# Substitutions in a nanobody against a bacterial glyoxalase-family protein

The starting design was a nanobody modelled against the strands and loops of a bacterial glyoxalase/fosfomycin resistance/dioxygenase domain-containing protein. All structures and outcomes here came from computational prediction, not measurement.

Target sequence: MIKKLTPVLVVEAIESILPLWDALGFQRTAEVPHGDRLGFVILQSGAAELMYQTFDSVRADEPRVGQTFGRAGLFIEVDDLEMIAKRVPKGIEVVVERRKTFYGATEMILRDAAGNTVVLAEMEK

Starting nanobody: QVQLVESGGGLVRTGGSLRLSCAASGSISKYHFVKWYRQAPGLQREWIATIISKDIVTYASSVEGRFTGSRENEETVYLYLNNLEPEDTAVYYCEVSRIRGADSYWGQGTQVTVSS

Computed backbone of the complex, before any changes:
């Protein structure tokens, strides 16, 4: 069961994109630093939500993805990762089979046939 | 599931201060975000602050410089309300969630009333 789908945009510097989203009426409802700069933000306007992360922050969080995350991906929270993982078609690239994250998720990181990054995440109880 | 109870609201005069508390029934260390919202009668709920587990706090522009959030321990979070104005009158709610997680848990709210 899919619980939530959130776009993740990856940039060199989050500060550079903020004027656009401020103008569109989004609020930065969460900010996480990485070094002296922002590494991760959540932007919200009503029910609309998206995330930004820097390449440096992604690389530090999961070296196996590094630069190959691309400029955009999908973060998909699921109820049961093992069940969903069994449905992944043969031939789909599995970048990370399983990892435990600092925010309490078990994740599988895939690349779709067009090269886009998809993260499937089950949050611990 | 964690249960949250807000407290510390009350009646205060313009220019006054209050300290709101959000007390959890158990550890909230796994919840990276503790957020404060408020809702005035007839208005939509307004996000006002996010407190992260490392004492990193983000504020809405409407309260920046006047409100201060702090994460006291694994079960208690505070929101200090200073220089209160009648427009700050609302029910204040705390909410916890994990970074990137869909689920969130809310308290019942505490009333703040600012008289002129």
């Amino acid at each position: 069961m899919i619980k939530k789908l959130t776009p993740v945009l990856v940039v060199e510097a989050i500060e550079s994109i903020l004027p656009l989203w401020d103008a569109l009426g989004f609020q930065r409802t969460a900010e996480v630093p990485h070094g002296d700069r922002l590494g991760f933000v959540i932007l919200q306007s009503g029910a609309a939500e998206l995330m930004y992360q820097t390449f440096d922050s992604v690389r530090a969080d999961e070296p196996r993805v590094g630069q190959t995350f691309g400029r955009a991906g999908l973060f998909i929270e699921v109820d049961d990762l093992e069940m969903i993982a069994k449905r992944v078609p043969k031939g789909i690239e599995v970048v990370v089979e399983r990892r435990k994250t600092f925010y309490g998720a078990t994740e599988m990181i895939l690349r779709d046939a067009a090269g886009n990054t998809v993260v499937l995440a089950e949050m611990e109880k | 599931q964690v249960q949250l109870v807000e407290s510390g609201g009350g009646l205060v005069r313009t220019g006054g201060s209050l300290r709101l508390s959000c007390a959890a029934s158990g550890s909230i260390s796994k919840y990276h975000f503790v957020k404060w919202y408020r809702q005035a009668p007839g208005l939509q709920r307004e996000w006002i602050a996010t407190i992260i587990s490392k004492d990193i706090v983000t504020y809405a522009s409407s309260v920046e410089g006047r409100f201060t959030g702090s994460r006291e321990n694994e079960e208690t979070v505070y929101l200090y309300l200073n220089n209160l104005e009648p427009e700050d009158t609302a029910v204040y709610y705390c909410e916890v969630s994990r970074i990137r997680g869909a689920d969130s848990y809310w308290g019942q709210g505490t009333q703040v009333t600012v008289s002129s």

Residues are numbered sequentially along each chain, and all substitutions are in the nanobody. Its CDR3 loop set Ile99 and Arg100 against the target's Phe40 and Tyr103, flanked by salt bridges from Arg98 to target Glu124 and from Asp103 to target Lys3. Framework Trp47 and CDR2 lay along the target strand around Thr29, while CDR1 touched both that strand and the target's Phe102 loop.

## Trial 1: threonine 58 to leucine, isoleucine 99 to leucine, arginine 100 to lysine

These substitutions were predicted to stabilize the complex and were carried forward. In CDR2, Thr58 had touched only target Glu31, whereas leucine lay along Arg28 through Glu31. Leu99 exchanged target Phe40 for Val32 and Phe102, keeping Tyr103. Lys100 lost arginine's hydrogen bond to target Gln53 but still packed against Phe40, Met51, Phe75 and Tyr103. Broader nonpolar contact may explain the gain, though no substitution was tested alone.

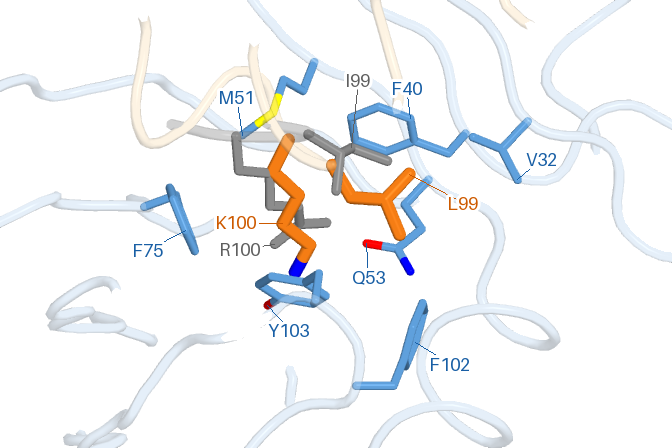
Arginine 100 to lysine and isoleucine 99 to leucine near target Phe40 and Tyr103, with old side chains gray, new ones orange and target residues blue. The close-ups each come from a single predicted structure, whose polar contacts are dashed; the discussion ignores those that don't recur across predictions.

## Trial 2: lysine 30 to asparagine, isoleucine 52 to lysine, alanine 102 to serine

Predicted binding was reduced relative to the best design so far. Ser102 hydrogen-bonded to target Glu77, which alanine had only grazed. However, Asn30 lost a faint contact with target Lys125, Lys52 gave up isoleucine's packing on target Glu31, and Thr50 stopped packing on target Thr29. The new bonds apparently did not compensate.

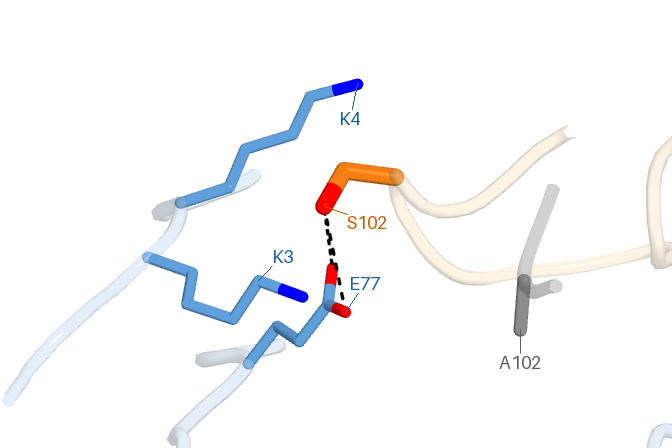
Alanine 102 to serine near target Lys3, Lys4 and Glu77, with the old binder superimposed on the new pose.

## Trial 3: leucine 58 to arginine, leucine 99 to phenylalanine

This pair was computed to be strongly unfavorable, leaving no reliable pose. Both leucines had packed against the target. Arginine's charge or phenylalanine's bulk may have fitted poorly in their place.

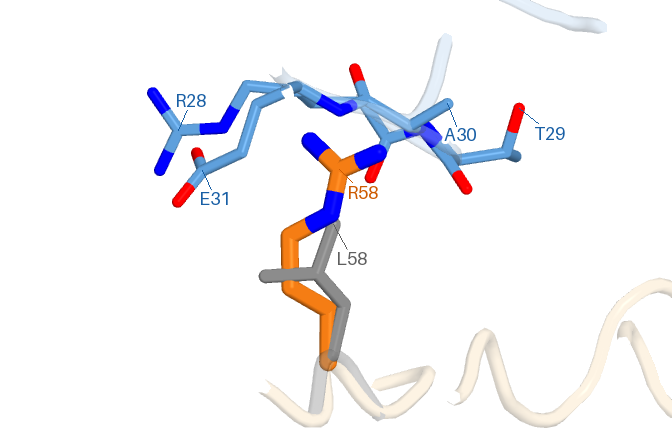
Leucine 58 to arginine beside target Arg28 through Glu31, superimposed on the earlier pose.

## Trial 4: histidine 32 to leucine, leucine 99 to isoleucine

Predicted binding fell sharply. His32 in CDR1 had made no steady contact, and leucine only brushed target Val32. Ile99 kept leucine's partners and added target Phe40, while Thr50 lost its packing on target Thr29. These small shifts do not explain so large a decline.

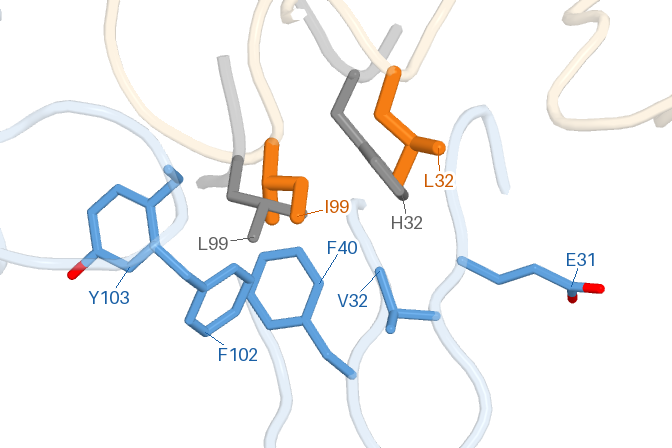
Leucine 99 to isoleucine and histidine 32 to leucine near target Val32, Phe40 and Tyr103.

## Trial 5: lysine 35 to histidine, arginine 98 to threonine

The substitutions were predicted to destabilize the complex greatly, and the nanobody could not be placed with confidence. Lys35 in CDR1 had scarcely reached the target. Arg98 had packed on target Met123, hydrogen-bonded to the Tyr103 backbone and paired with Glu124, a span that short, neutral threonine probably could not cover.

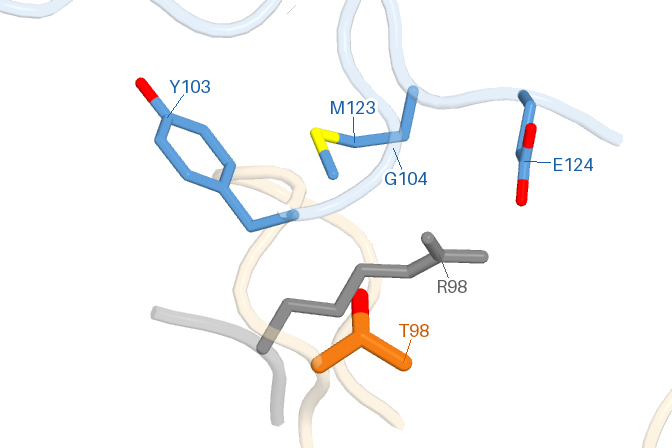
Arginine 98 to threonine near target Tyr103, Met123 and Glu124, superimposed on the earlier pose.

## Trial 6: phenylalanine 33 to leucine, lysine 35 to asparagine, aspartate 103 to valine

Predicted binding was much reduced, with no dependable pose. Phe33 had packed on target Ala30, and Lys35 had grazed target Thr29 and Gln44. Valine removed a negative charge near target Glu77, but any relief from repulsion did not rescue the combination.

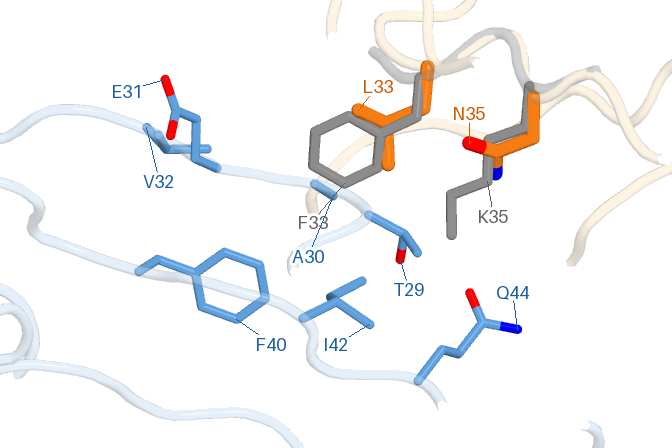
Phenylalanine 33 to leucine and lysine 35 to asparagine near target Thr29, Ala30 and Gln44, superimposed on the earlier pose.

## Trial 7: arginine 98 to proline, lysine 100 to valine

The pair was computed to be highly unfavorable, and its placement was uncertain. Proline removed the charge facing target Glu124 and may have constrained CDR3. Valine was probably too short to reach the aromatic patch that lysine's long chain had covered.

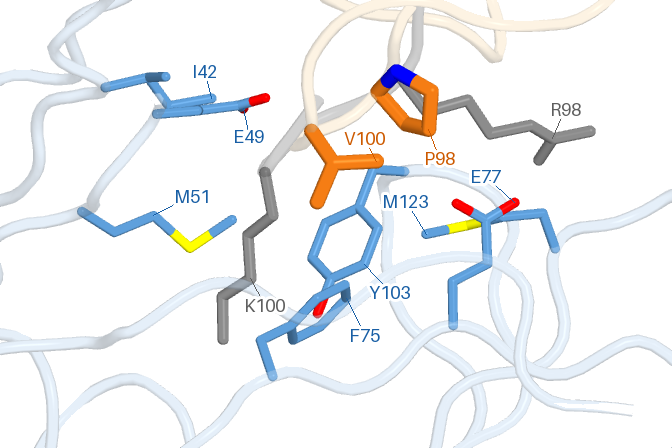
Lysine 100 to valine and arginine 98 to proline, with target Met51, Phe75, Tyr103 and Met123.

## Trial 8: leucine 58 to arginine, arginine 98 to methionine, alanine 102 to asparagine

A large destabilization was predicted, without a trustworthy pose. Arg58 again replaced a well-packed leucine, methionine could not reproduce Arg98's salt bridge, and asparagine added bulk near target Glu77. Any of these could have contributed.

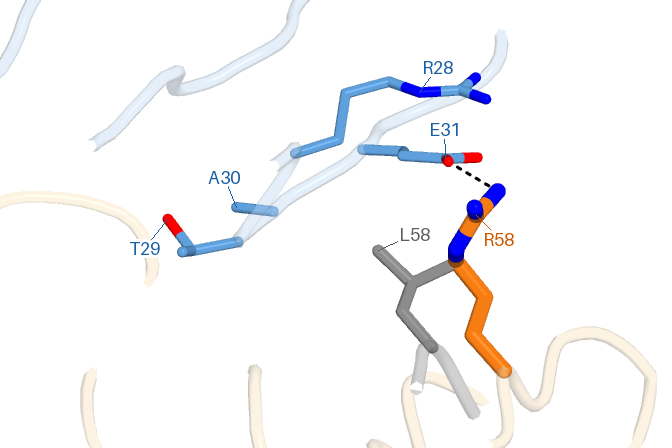
Leucine 58 to arginine, with target Arg28 through Glu31.

## Trial 9: arginine 98 to lysine, alanine 102 to glycine, aspartate 103 to arginine

These CDR3 substitutions greatly reduced predicted binding and yielded no settled pose. Lysine preserved the charge facing target Glu124, and Arg103 might have complemented target Glu77, yet that was insufficient. Glycine may have loosened the loop, or Arg103 may have repelled target Lys3.

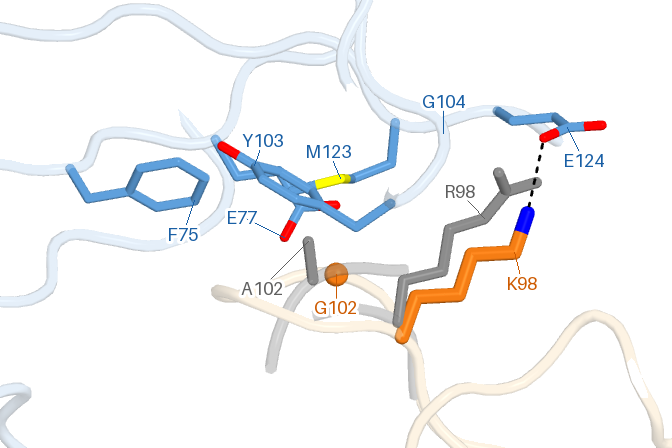
Arginine 98 to lysine and alanine 102 to glycine, with target Glu77, Met123 and Glu124.

## Trial 10: valine 34 to phenylalanine, isoleucine 52 to lysine

Predicted binding improved, and this became the best design so far. Neither new residue touched the target steadily, and position 52 lost its packing on target Glu31. Elsewhere, Tyr31 settled onto target Tyr103 and Gly104, and Arg98 traded its salt bridge with target Glu124 for a hydrogen bond to that residue's backbone. Phe33 and Thr50 lost packing. The benefit seemed indirect, perhaps a repositioning of CDR1, which contains position 34.

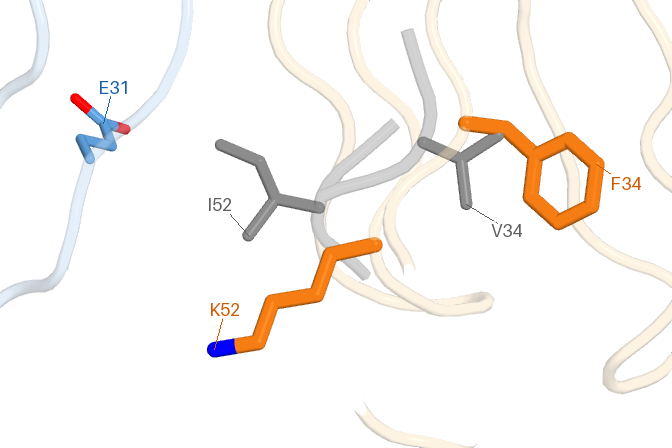
Isoleucine 52 to lysine and valine 34 to phenylalanine, with target Glu31.

## Trial 11: lysine 30 to asparagine, histidine 32 to lysine, alanine 102 to serine

Predicted binding was essentially unchanged, and the substitutions were not kept. Unlike the lysine it replaced, Asn30 packed on target Tyr103 and Gly104 and hydrogen-bonded to Glu124, but Tyr31 lost its packing there. Ser102 added a hydrogen bond to target Glu77 while losing alanine's contact with Lys3 and Lys4. Position 32 remained disengaged. Gains and losses appeared to cancel.

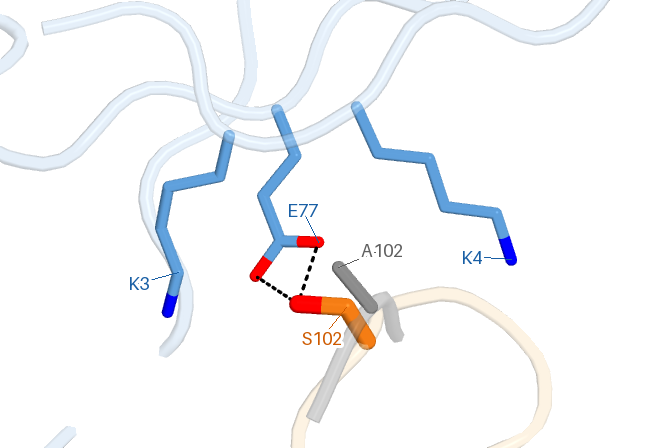
Alanine 102 to serine near target Lys3, Lys4 and Glu77.

## Trial 12: tyrosine 31 to phenylalanine, threonine 50 to arginine, aspartate 103 to valine

This combination was computed to be very unfavorable. Phe31 kept tyrosine's packing and added target Phe102. Arg50, however, rested on target Ala30 in place of threonine's hydrogen bond to the Thr29 backbone, and Leu58 lost contact with Thr29. Val103 gave up a salt bridge to target Lys3. The lost polar bonds were plausible causes.

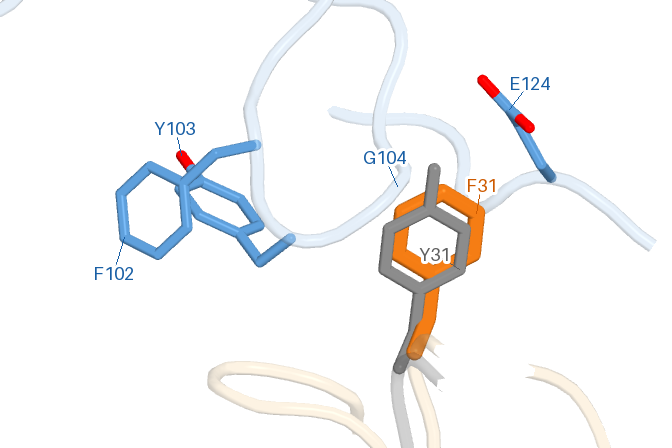
Tyrosine 31 to phenylalanine near target Phe102, Tyr103 and Gly104.

## Trial 13: tyrosine 31 to aspartate, leucine 99 to isoleucine

The pair was predicted to destabilize the complex. Small, charged Asp31 only skimmed target Phe102, abandoning tyrosine's packing on Tyr103 and Gly104. Ile99 lost target Phe102, and Arg98 lost its bond to the target Glu124 backbone. Thinner coverage of the aromatic loop probably outweighed packing gained elsewhere.

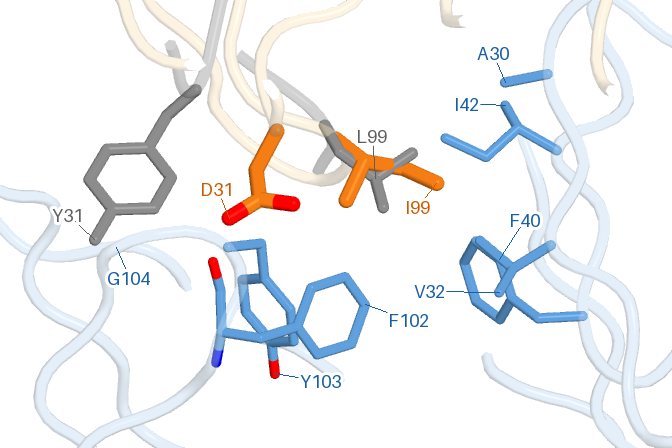
Leucine 99 to isoleucine and tyrosine 31 to aspartate near target Phe40, Phe102 and Tyr103.

## Trial 14: tyrosine 31 to phenylalanine, alanine 102 to methionine

Predicted binding dropped steeply, and no reliable pose emerged. Phe31 had preserved packing in trial 12, so methionine may have been responsible, crowding the site where alanine fitted against target Lys3, Lys4 and Glu77. A role for tyrosine's hydroxyl could not be excluded.

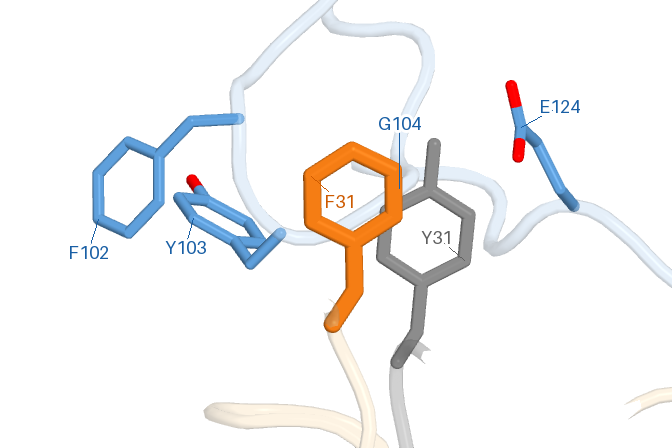
Tyrosine 31 to phenylalanine, with target Phe102, Tyr103 and Gly104.

## Trial 15: tyrosine 31 to methionine, arginine 98 to aspartate, leucine 99 to tryptophan

These substitutions were predicted to destabilize the complex severely, leaving its arrangement unresolved. Methionine removed the ring lying on target Tyr103, aspartate risked repelling target Glu124, and tryptophan may have overfilled leucine's place beside target Phe40 and Phe102.

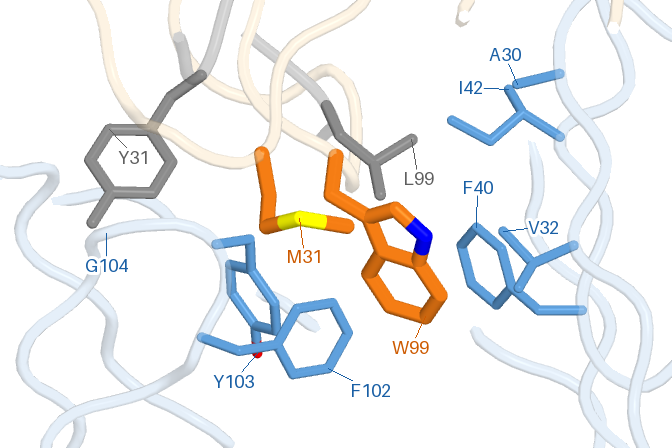
Leucine 99 to tryptophan and tyrosine 31 to methionine, with target Phe40, Phe102 and Tyr103.

## The final design and what the target favors

The best design overall came from trial 10 and carried Phe34, Lys52, Leu58, Leu99 and Lys100. Its predicted binding was far better than the starting design's, although the modelled interface was only moderately confident.

Final nanobody: QVQLVESGGGLVRTGGSLRLSCAASGSISKYHFFKWYRQAPGLQREWIATIKSKDIVLYASSVEGRFTGSRENEETVYLYLNNLEPEDTAVYYCEVSRLKGADSYWGQGTQVTVSS

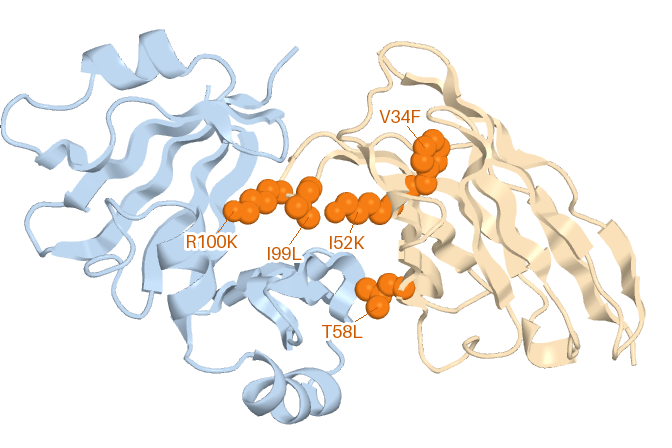
The final complex, with the target pale blue, the nanobody pale orange and substituted side chains as orange spheres.

The predictions favored surrounding the target's aromatic patch of Phe40, Phe75, Phe102 and Tyr103 with tyrosine at nanobody position 31, leucine at 99 and a long lysine at 100. Along the target strand from Gln27 to Glu31, they favored Trp47 and Leu58 for packing and Thr50 for a hydrogen bond to the backbone. At the edges, they favored Arg98 against target Met123 and Glu124, a small residue at 102 beside target Glu77, and acidic Asp103 facing target Lys3. Phe34 and Lys52 helped as a pair without steady contact.

The predictions argued against replacing Tyr31, Arg98 or Asp103, placing arginine at 50 or 58, shortening Lys100, or adding bulk at 99 or 102. Because every trial combined substitutions, each of these preferences remains an inference.